Substitutions in a nanobody against a Methanosarcina DUF1579 protein

The target was a DUF1579 domain-containing protein from Methanosarcina.

Target sequence: MMLYSDVFMQERKVKVMDFTGEWHIYEMEQWDEDYFNMDVQAYIMIEPDNMGHFQFGLVYGDIDGRIVEYADGKRFEFTFEGNEECDHVFGSGWVKIKEKDVLEGEFRFHLGDSSTFLAMRAK

Starting nanobody sequence: QVQLVESGGGVVQPGRSLRLSCAASGFIDSIKWMGWYRQAPGKQRELVASIVTRSGKTNYADSVKGRFTISRDNSKNTMYLQMNSLKPEDTAVYYCATRGGPGQGTSDYWGQGTQVTVSS

In silico complex, binder last:
């Protein structure tokens, strides 16, 4: 029999941990593997403090985000800022858990392209 | 818009060399990456070599490492593929391709292709 405080603590732990960690991008709507893995294996890293970073293709970005609760689940929504081979880039994006160890999301570049992506937890 | 024109293909014997050229024109400042692809009959297109325009970083398919060299001549906006020690399995249509980046609106551009045939 779980105490009320134990249930409340367990639910908080699950929410904090759902998105954290390194996720390897394996599919993007707009770009193929020849591009998004050209420099390093493409990834998005989400940290416990809702910060993070990502890299795909020639883009590196720092993430500032938050978890948002919707009726049908939660998303990690974020803005990013970084560079594309010395050019400044910035925009927004989001991720949600598609299934166990699979992340679905989108990058939207300000005045640029957008793409959905799929990623798998790196472990 | 970017226009790409390949040249330098032909028929050569095994062990010989060819140099492919890809001349780019139009809005070339948007180009972040350039590459050579090849496609043999009945096979999927594969990336052979690529170069990042500002850093000059290159990548090669394992099947061509040590034999092929990609380079750029910035003064003429031309990319080259030097193909040494050619083998029959290098026979294909070779395509030049360019890409911009997500921050500037990505558009892929392709040349019409140039045939390379390696046979005795």
């Amino acid at each position: 029999m779980m105490l009320y405080s134990d249930v409340f603590m367990q639910e908080r732990k699950v929410k904090v941990m759902d998105f954290t960690g390194e996720w390897h991008i394996y599919e993007m709507e707009q770009w193929d593997e020849d591009y998004f893995n050209m420099d390093v294996q493409a990834y998005i890293m989400i940290e416990p403090d809702n910060m993070g970073h990502f890299q795909f293709g020639l883009v590196y970005g720092d993430i500032d985000g938050r978890i948002v609760e919707y009726a049908d689940g939660k998303r990690f929504e974020f803005t990013f800022e970084g560079n594309e081979e010395c050019d400044h880039v910035f925009g927004s994006g989001w991720v949600k858990i598609k299934e166990k160890d699979v992340l679905e999301g989108e990058f939207r570049f300000h005045l640029g392209d957008s793409s959905t992506f799929l990623a798998m937890r790196a472990k | 818009q970017v226009q790409l024109v390949e040249s330098g293909g032909g028929v050569v014997q095994p062990g010989r060399s060819l140099r492919l050229s890809c001349a780019a024109s139009g809005f070339i400042d948007s180009i972040k990456w350039m590459g050579w692809y090849r496609q043999a009959p009945g096979k999927q297109r594969e990336l052979v070599a690529s170069i990042v325009t500002r850093s000059g970083k290159t990548n090669y398919a394992d099947s061509v490492k040590g034999r092929f060299t990609i380079s750029r001549d910035n003064s003429k906006n031309t990319m080259y593929l030097q193909m040494n020690s050619l083998k029959p399995e290098d026979t294909a249509v070779y395509y030049c391709a360019t890409r911009g980046g997500p921050g500037q609106g990505t558009s892929d551009y392709w040349g019409q292709g140039t045939q390379v045939t390696v046979s005795s």

All structures, and all gains, losses and ties in binding, were computed rather than measured.

1. The binder bearing W33L and P102R was predicted to engage the target less tightly than the starting design, which served as the reference. Binder W33, in CDR1, had rested on target M38. In CDR3, P102 had nestled among target W31, F56, V59, E84 and F109, with a backbone hydrogen bond to D113. A long, charged arginine probably suited that largely hydrophobic pocket poorly, but the candidate could not be placed reliably, and either substitution could have been responsible.

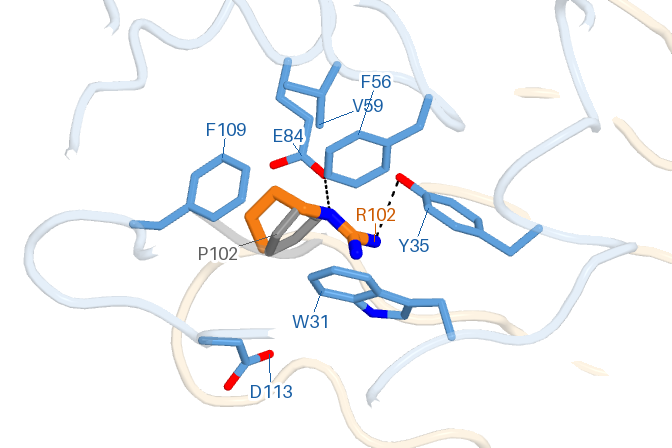
P102R near target W31, F56, V59 and F109, with the old side chain in gray, the new one in orange and target residues in blue. Only one of the repeated predictions is pictured each time, with dashes for its possible hydrogen bonds; some don't hold up in repeat predictions, and the text doesn't count them.

2. With K57Y and G101V, predicted binding weakened. Tyrosine removed the charge with which binder K57, in CDR2, had formed a salt bridge to target D39. Valine added bulk in CDR3, where G101 had only grazed target Y35, E84 and D113. Both were plausible costs, although the new contacts remained uncertain.

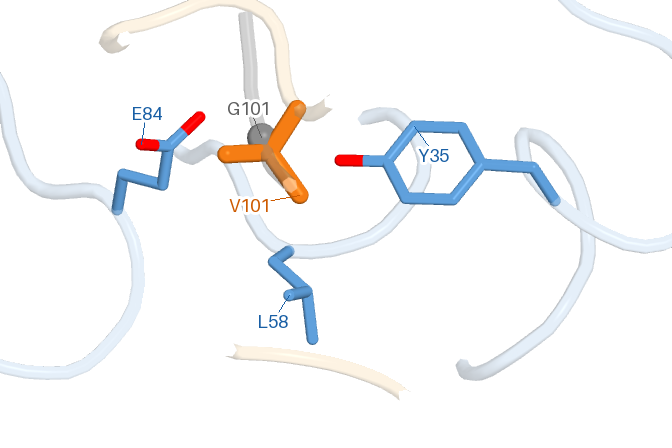
G101V beside target Y35, L58 and E84.

3. The next candidate carried P102N alone, and computed binding worsened. No dependable bound arrangement emerged. The loss suggested that a polar amide was a poor replacement for the compact, nonpolar proline ring against target W31, F56, V59 and F109.

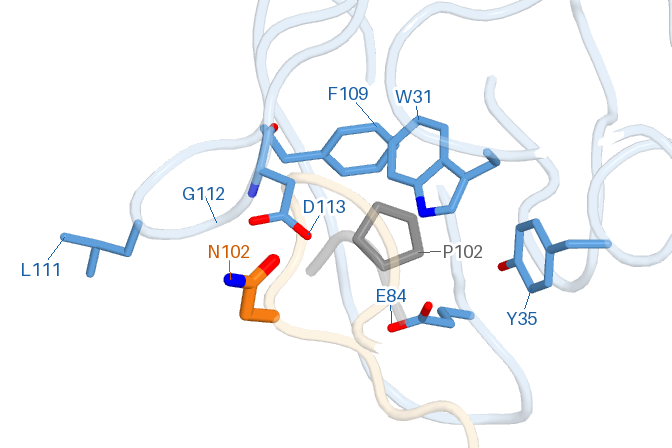
P102N laid onto the earlier design's pose, near target W31, Y35, E84, F109 and D113.

4. What V52Y did was reduce predicted binding. Binder V52, in CDR2, had sat against target L58 and E85. The much larger tyrosine may not have fitted there, but the modelled complex was too uncertain to confirm this.

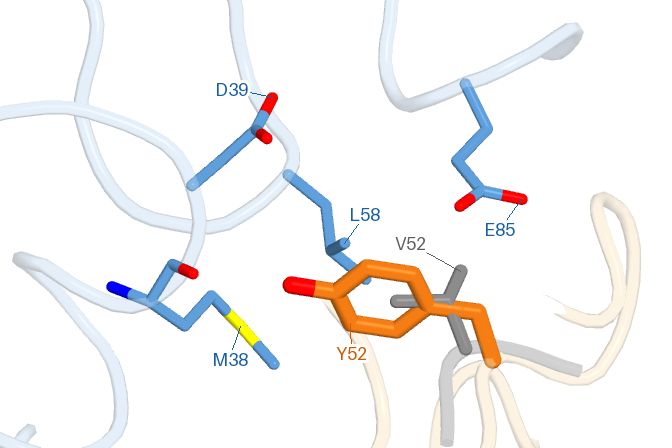
V52Y with target M38, D39, L58 and E85.

5. The binder bearing V52L and G101R was expected to hold the target less tightly than the reference. Leucine lengthened the side chain facing target L58 and E85, while arginine replaced a glycine lying near target Y35, E84 and D113. A positive charge might seem suited to those acidic neighbours, but it also needs room. Crowding at either position was possible, and the lack of a reliable pose left the cause open.

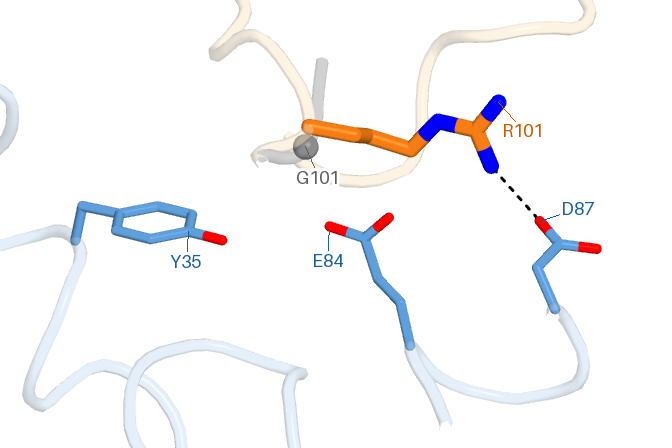
G101R near target Y35, E84 and D87.

6. With T53I in CDR2 and S107G in CDR3, modelled binding improved. Neither position touched the target consistently, before or after. Elsewhere, the backbone of binder G100 gained a hydrogen bond to target W31, while binder T106 lost its hydrogen bonds to target D113. These contacts did not clearly explain the gain, which may have come from altered loop shape. Both substitutions were carried forward in the new reference.

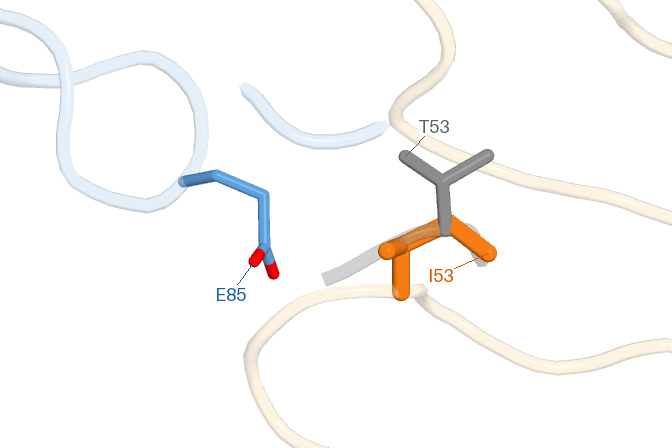
T53I shown with target E85.

7. For R54L, the consequence was better predicted binding. Binder R54, in CDR2, had formed a salt bridge with target D87 in the starting design, but in the current reference it merely leaned on target C86. Leucine lay against target E85 instead, and binder K32 gained contact with target L58. An arginine without its salt bridge apparently offered less than a shorter, nonpolar side chain, which can pack against the carbon portion of a glutamate. R54L joined the reference.

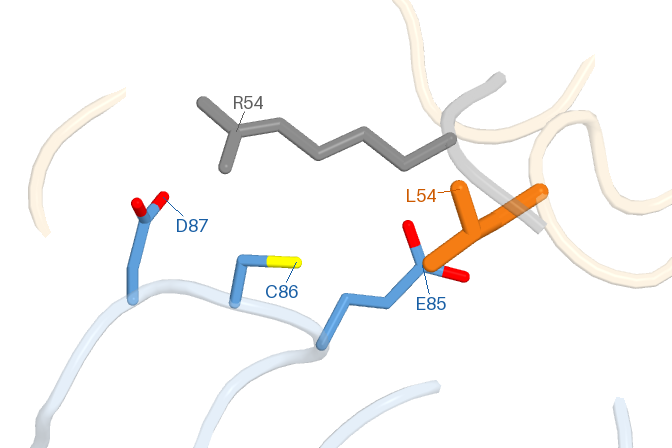
R54L beside target E85, C86 and D87.

8. What Q104R did was leave computed binding about where it was. Binder Q104, in CDR3, had no lasting contact with the target, whereas arginine reached target L111. Leucine offers no partner for a charge, which may be why the added contact brought no clear benefit. The reference kept Q104.

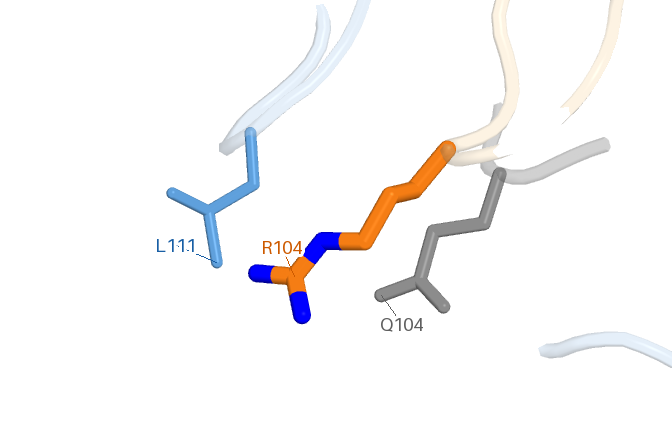
Q104R next to target L111.

9. The binder bearing G101A was predicted to engage the target far less tightly than the reference. Like glycine, alanine only brushed the target, but its surroundings changed. Hydrogen bonds from binder Y37 to target D34 and from binder G100 to target W31 disappeared, as did the contact of binder K32 with target L58. New contacts from binder P102 to target Y35 and binder Q104 to target D87 did not compensate. Such disruption from a single methyl group suggested that the loop needed glycine's small size or backbone freedom.

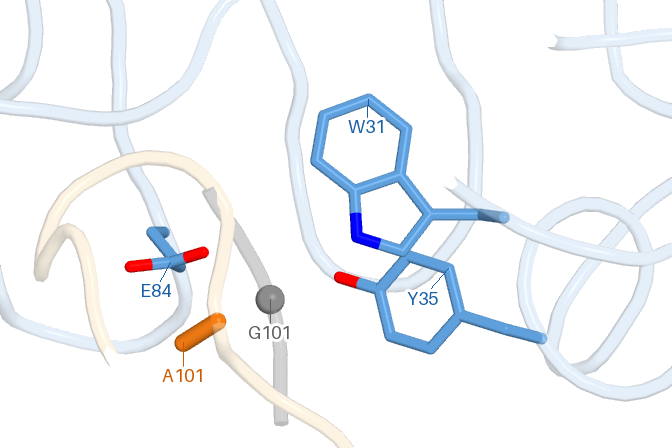
G101A among target W31, Y35 and E84.

10. With W33M and P102H, predicted binding weakened sharply. Both new residues actually touched more of the target: methionine kept M38 and added Y35 and L58, while histidine stayed in the pocket and gained hydrogen bonds to Y35, E84 and D113. However, binder K32 lost its packing against target L58 and E85, and framework Y37 lost its hydrogen bond to target D34. The local gains may have come at the expense of the wider fit, though neither substitution could be blamed alone.

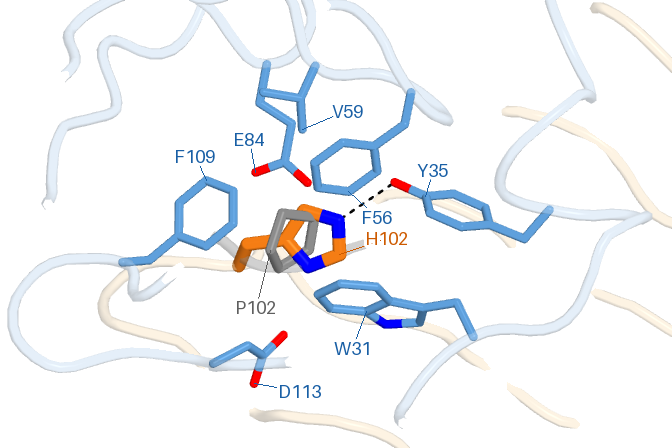
P102H among target W31, Y35, V59, E84, F109 and D113.

11. When P102V and Q104W were made together, computed binding improved. Valine preserved proline's contacts with target W31, V59, F109 and D113 and added a backbone hydrogen bond to target E84, plausibly through the backbone NH that proline lacks. Tryptophan, replacing a glutamine with no steady partner, lay along target L111, G112 and D113 and made hydrogen bonds with the backbone of L111 and G112. Its broad ring seemed well suited to covering that stretch. Binder K32 also gained a salt bridge to target E85, and binder G100 switched its hydrogen bond from target W31 to Y35. The pair shared the credit, and both entered the reference.

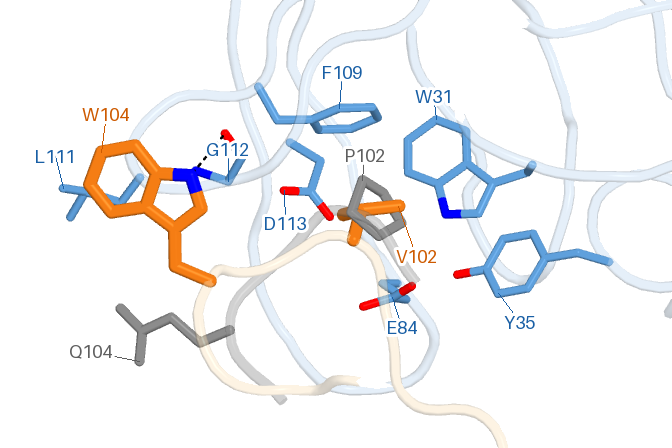
P102V and Q104W with target W31, E84, F109, L111, G112 and D113.

12. What K32H and N59V did was greatly reduce predicted binding. Binder K32, in CDR1, had lain against target L58 and E84 and formed salt bridges with E85 and D87. Histidine, shorter and usually neutral, managed only a hydrogen bond to E85. In CDR2, binder N59 had hydrogen-bonded to the backbone of target M38, which valine scarcely reached. Both substitutions removed polar interactions, so both may have contributed.

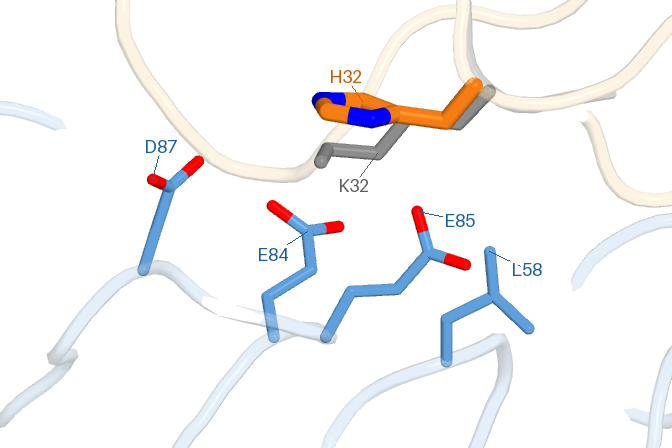
K32H facing target L58, E84, E85 and D87.

13. The binder bearing V102L was modelled as engaging the target less tightly than the reference. Leucine still contacted target W31, V59 and F109 and kept the hydrogen bond to E84, but lost the backbone pairing with D113. Also lost were the backbone hydrogen bonds from binder W104 to target L111 and binder G100 to target Y35, and the salt bridge from binder K32 to target D87. Binder R99 gained contact with target M38. The slightly larger side chain probably displaced the loop, so hydrophobic character alone seemed insufficient.

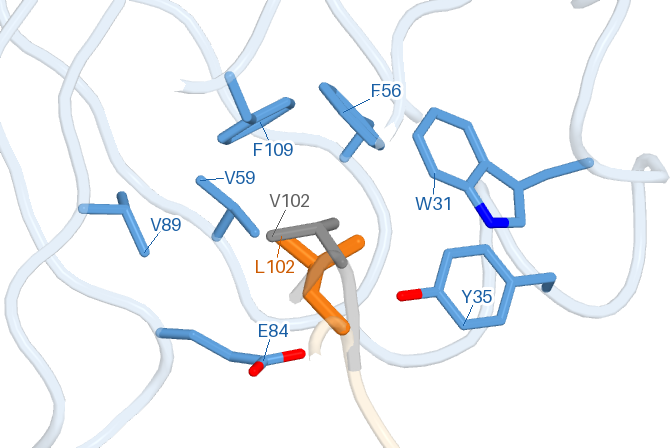
V102L among target W31, F56, V59, E84, V89 and F109.

14. With G101D, expected binding fell steeply. Aspartate brought a negative charge close to target E84 and D87. Binder V102 and G103 picked up contacts, but binder Y37, N59 and G100 lost their hydrogen bonds to target D34, M38 and Y35, respectively. Repulsion likely contributed, yet neutral alanine had also fared very badly here, which pointed to the loss of glycine itself.

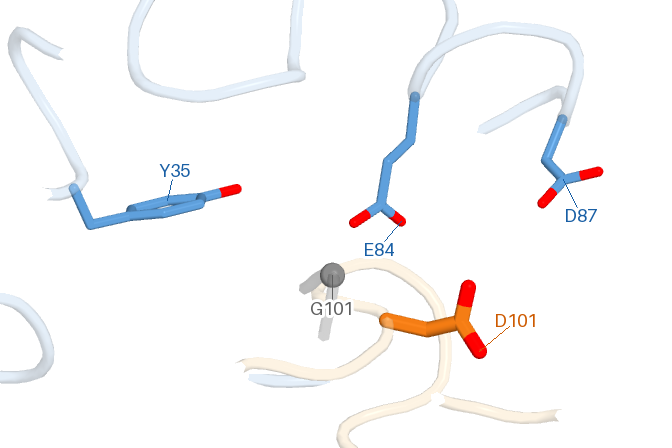
G101D near target Y35, E84 and D87.

15. For G101R combined with V102Y, the result was much worse predicted binding. The candidate had no trustworthy pose from which to read contacts. Arginine replaced the glycine that had skimmed target Y35 and E84, and tyrosine put a large ring where valine had fitted against target W31, V59 and F109. Earlier single substitutions suggested that neither position welcomed extra bulk.

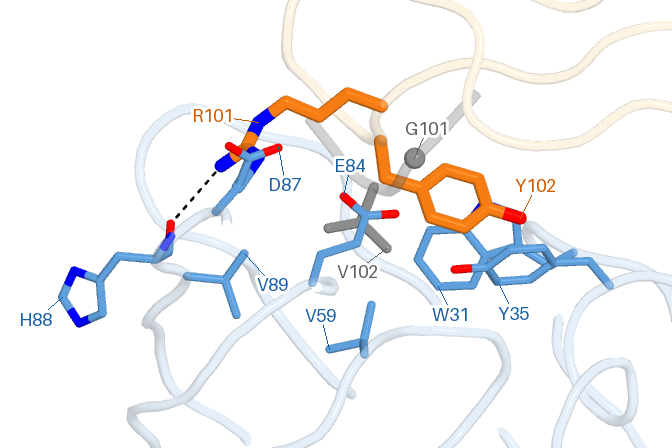
V102Y and G101R with target W31, Y35, V59, E84 and D87.

16. What G101E and V102P did was lower computed binding substantially, leaving the bound geometry unresolved. Glutamate introduced bulk and negative charge at a position near target E84, while proline removed the backbone NH that had probably bonded to that same residue. Because earlier references had accommodated P102, glutamate was the likelier main cause, although it was not tested alone.

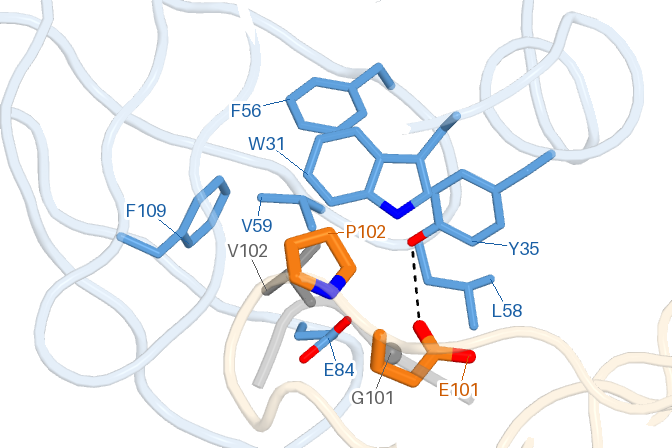
V102P and G101E with target W31, Y35, V59, E84 and F109.

The best design was candidate 11, which carried T53I, R54L, P102V, Q104W and S107G. It was predicted to bind far better than the starting design, and its interface was modelled with moderate confidence.

Final sequence: QVQLVESGGGVVQPGRSLRLSCAASGFIDSIKWMGWYRQAPGKQRELVASIVILSGKTNYADSVKGRFTISRDNSKNTMYLQMNSLKPEDTAVYYCATRGGVGWGTGDYWGQGTQVTVSS

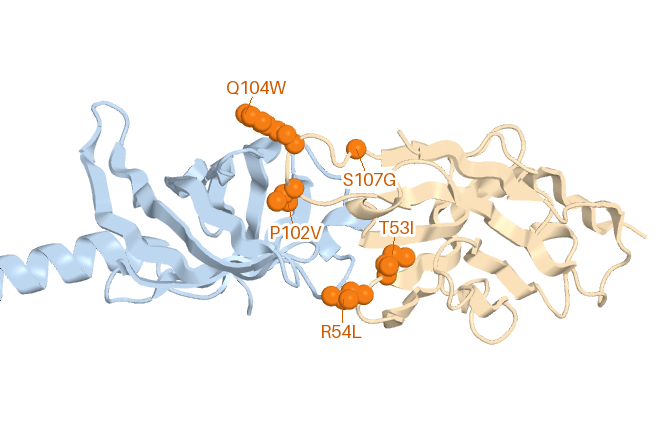
The whole final complex, with the target in pale blue, the binder in pale orange and the side chains that differ from the start as orange spheres.

Against this target, the predictions favored a closely fitted CDR3: glycine at 101, a compact nonpolar residue at 102 against target W31, V59 and F109, and a broad aromatic residue at 104 along target L111 to D113. Valine and tryptophan were the best pairing tried, combining packing with backbone hydrogen bonds. Around them, the best design kept positive side chains opposite the target's acids, with binder K32 meeting E85 and D87, binder K57 meeting D39, and binder R99 meeting D32. Nonpolar binder residues W33, V52 and L54 rested on target M38, L58 and E85, respectively, while binder Y37 and N59 supplied hydrogen bonds to target D34 and M38. The predictions disfavored every candidate that replaced G101, put a larger or polar residue at 102, or enlarged position 52, as well as the paired substitutions that removed K32 or K57. They also disfavored extra local contacts when these came with the loss of the hydrogen bond between binder Y37 and target D34.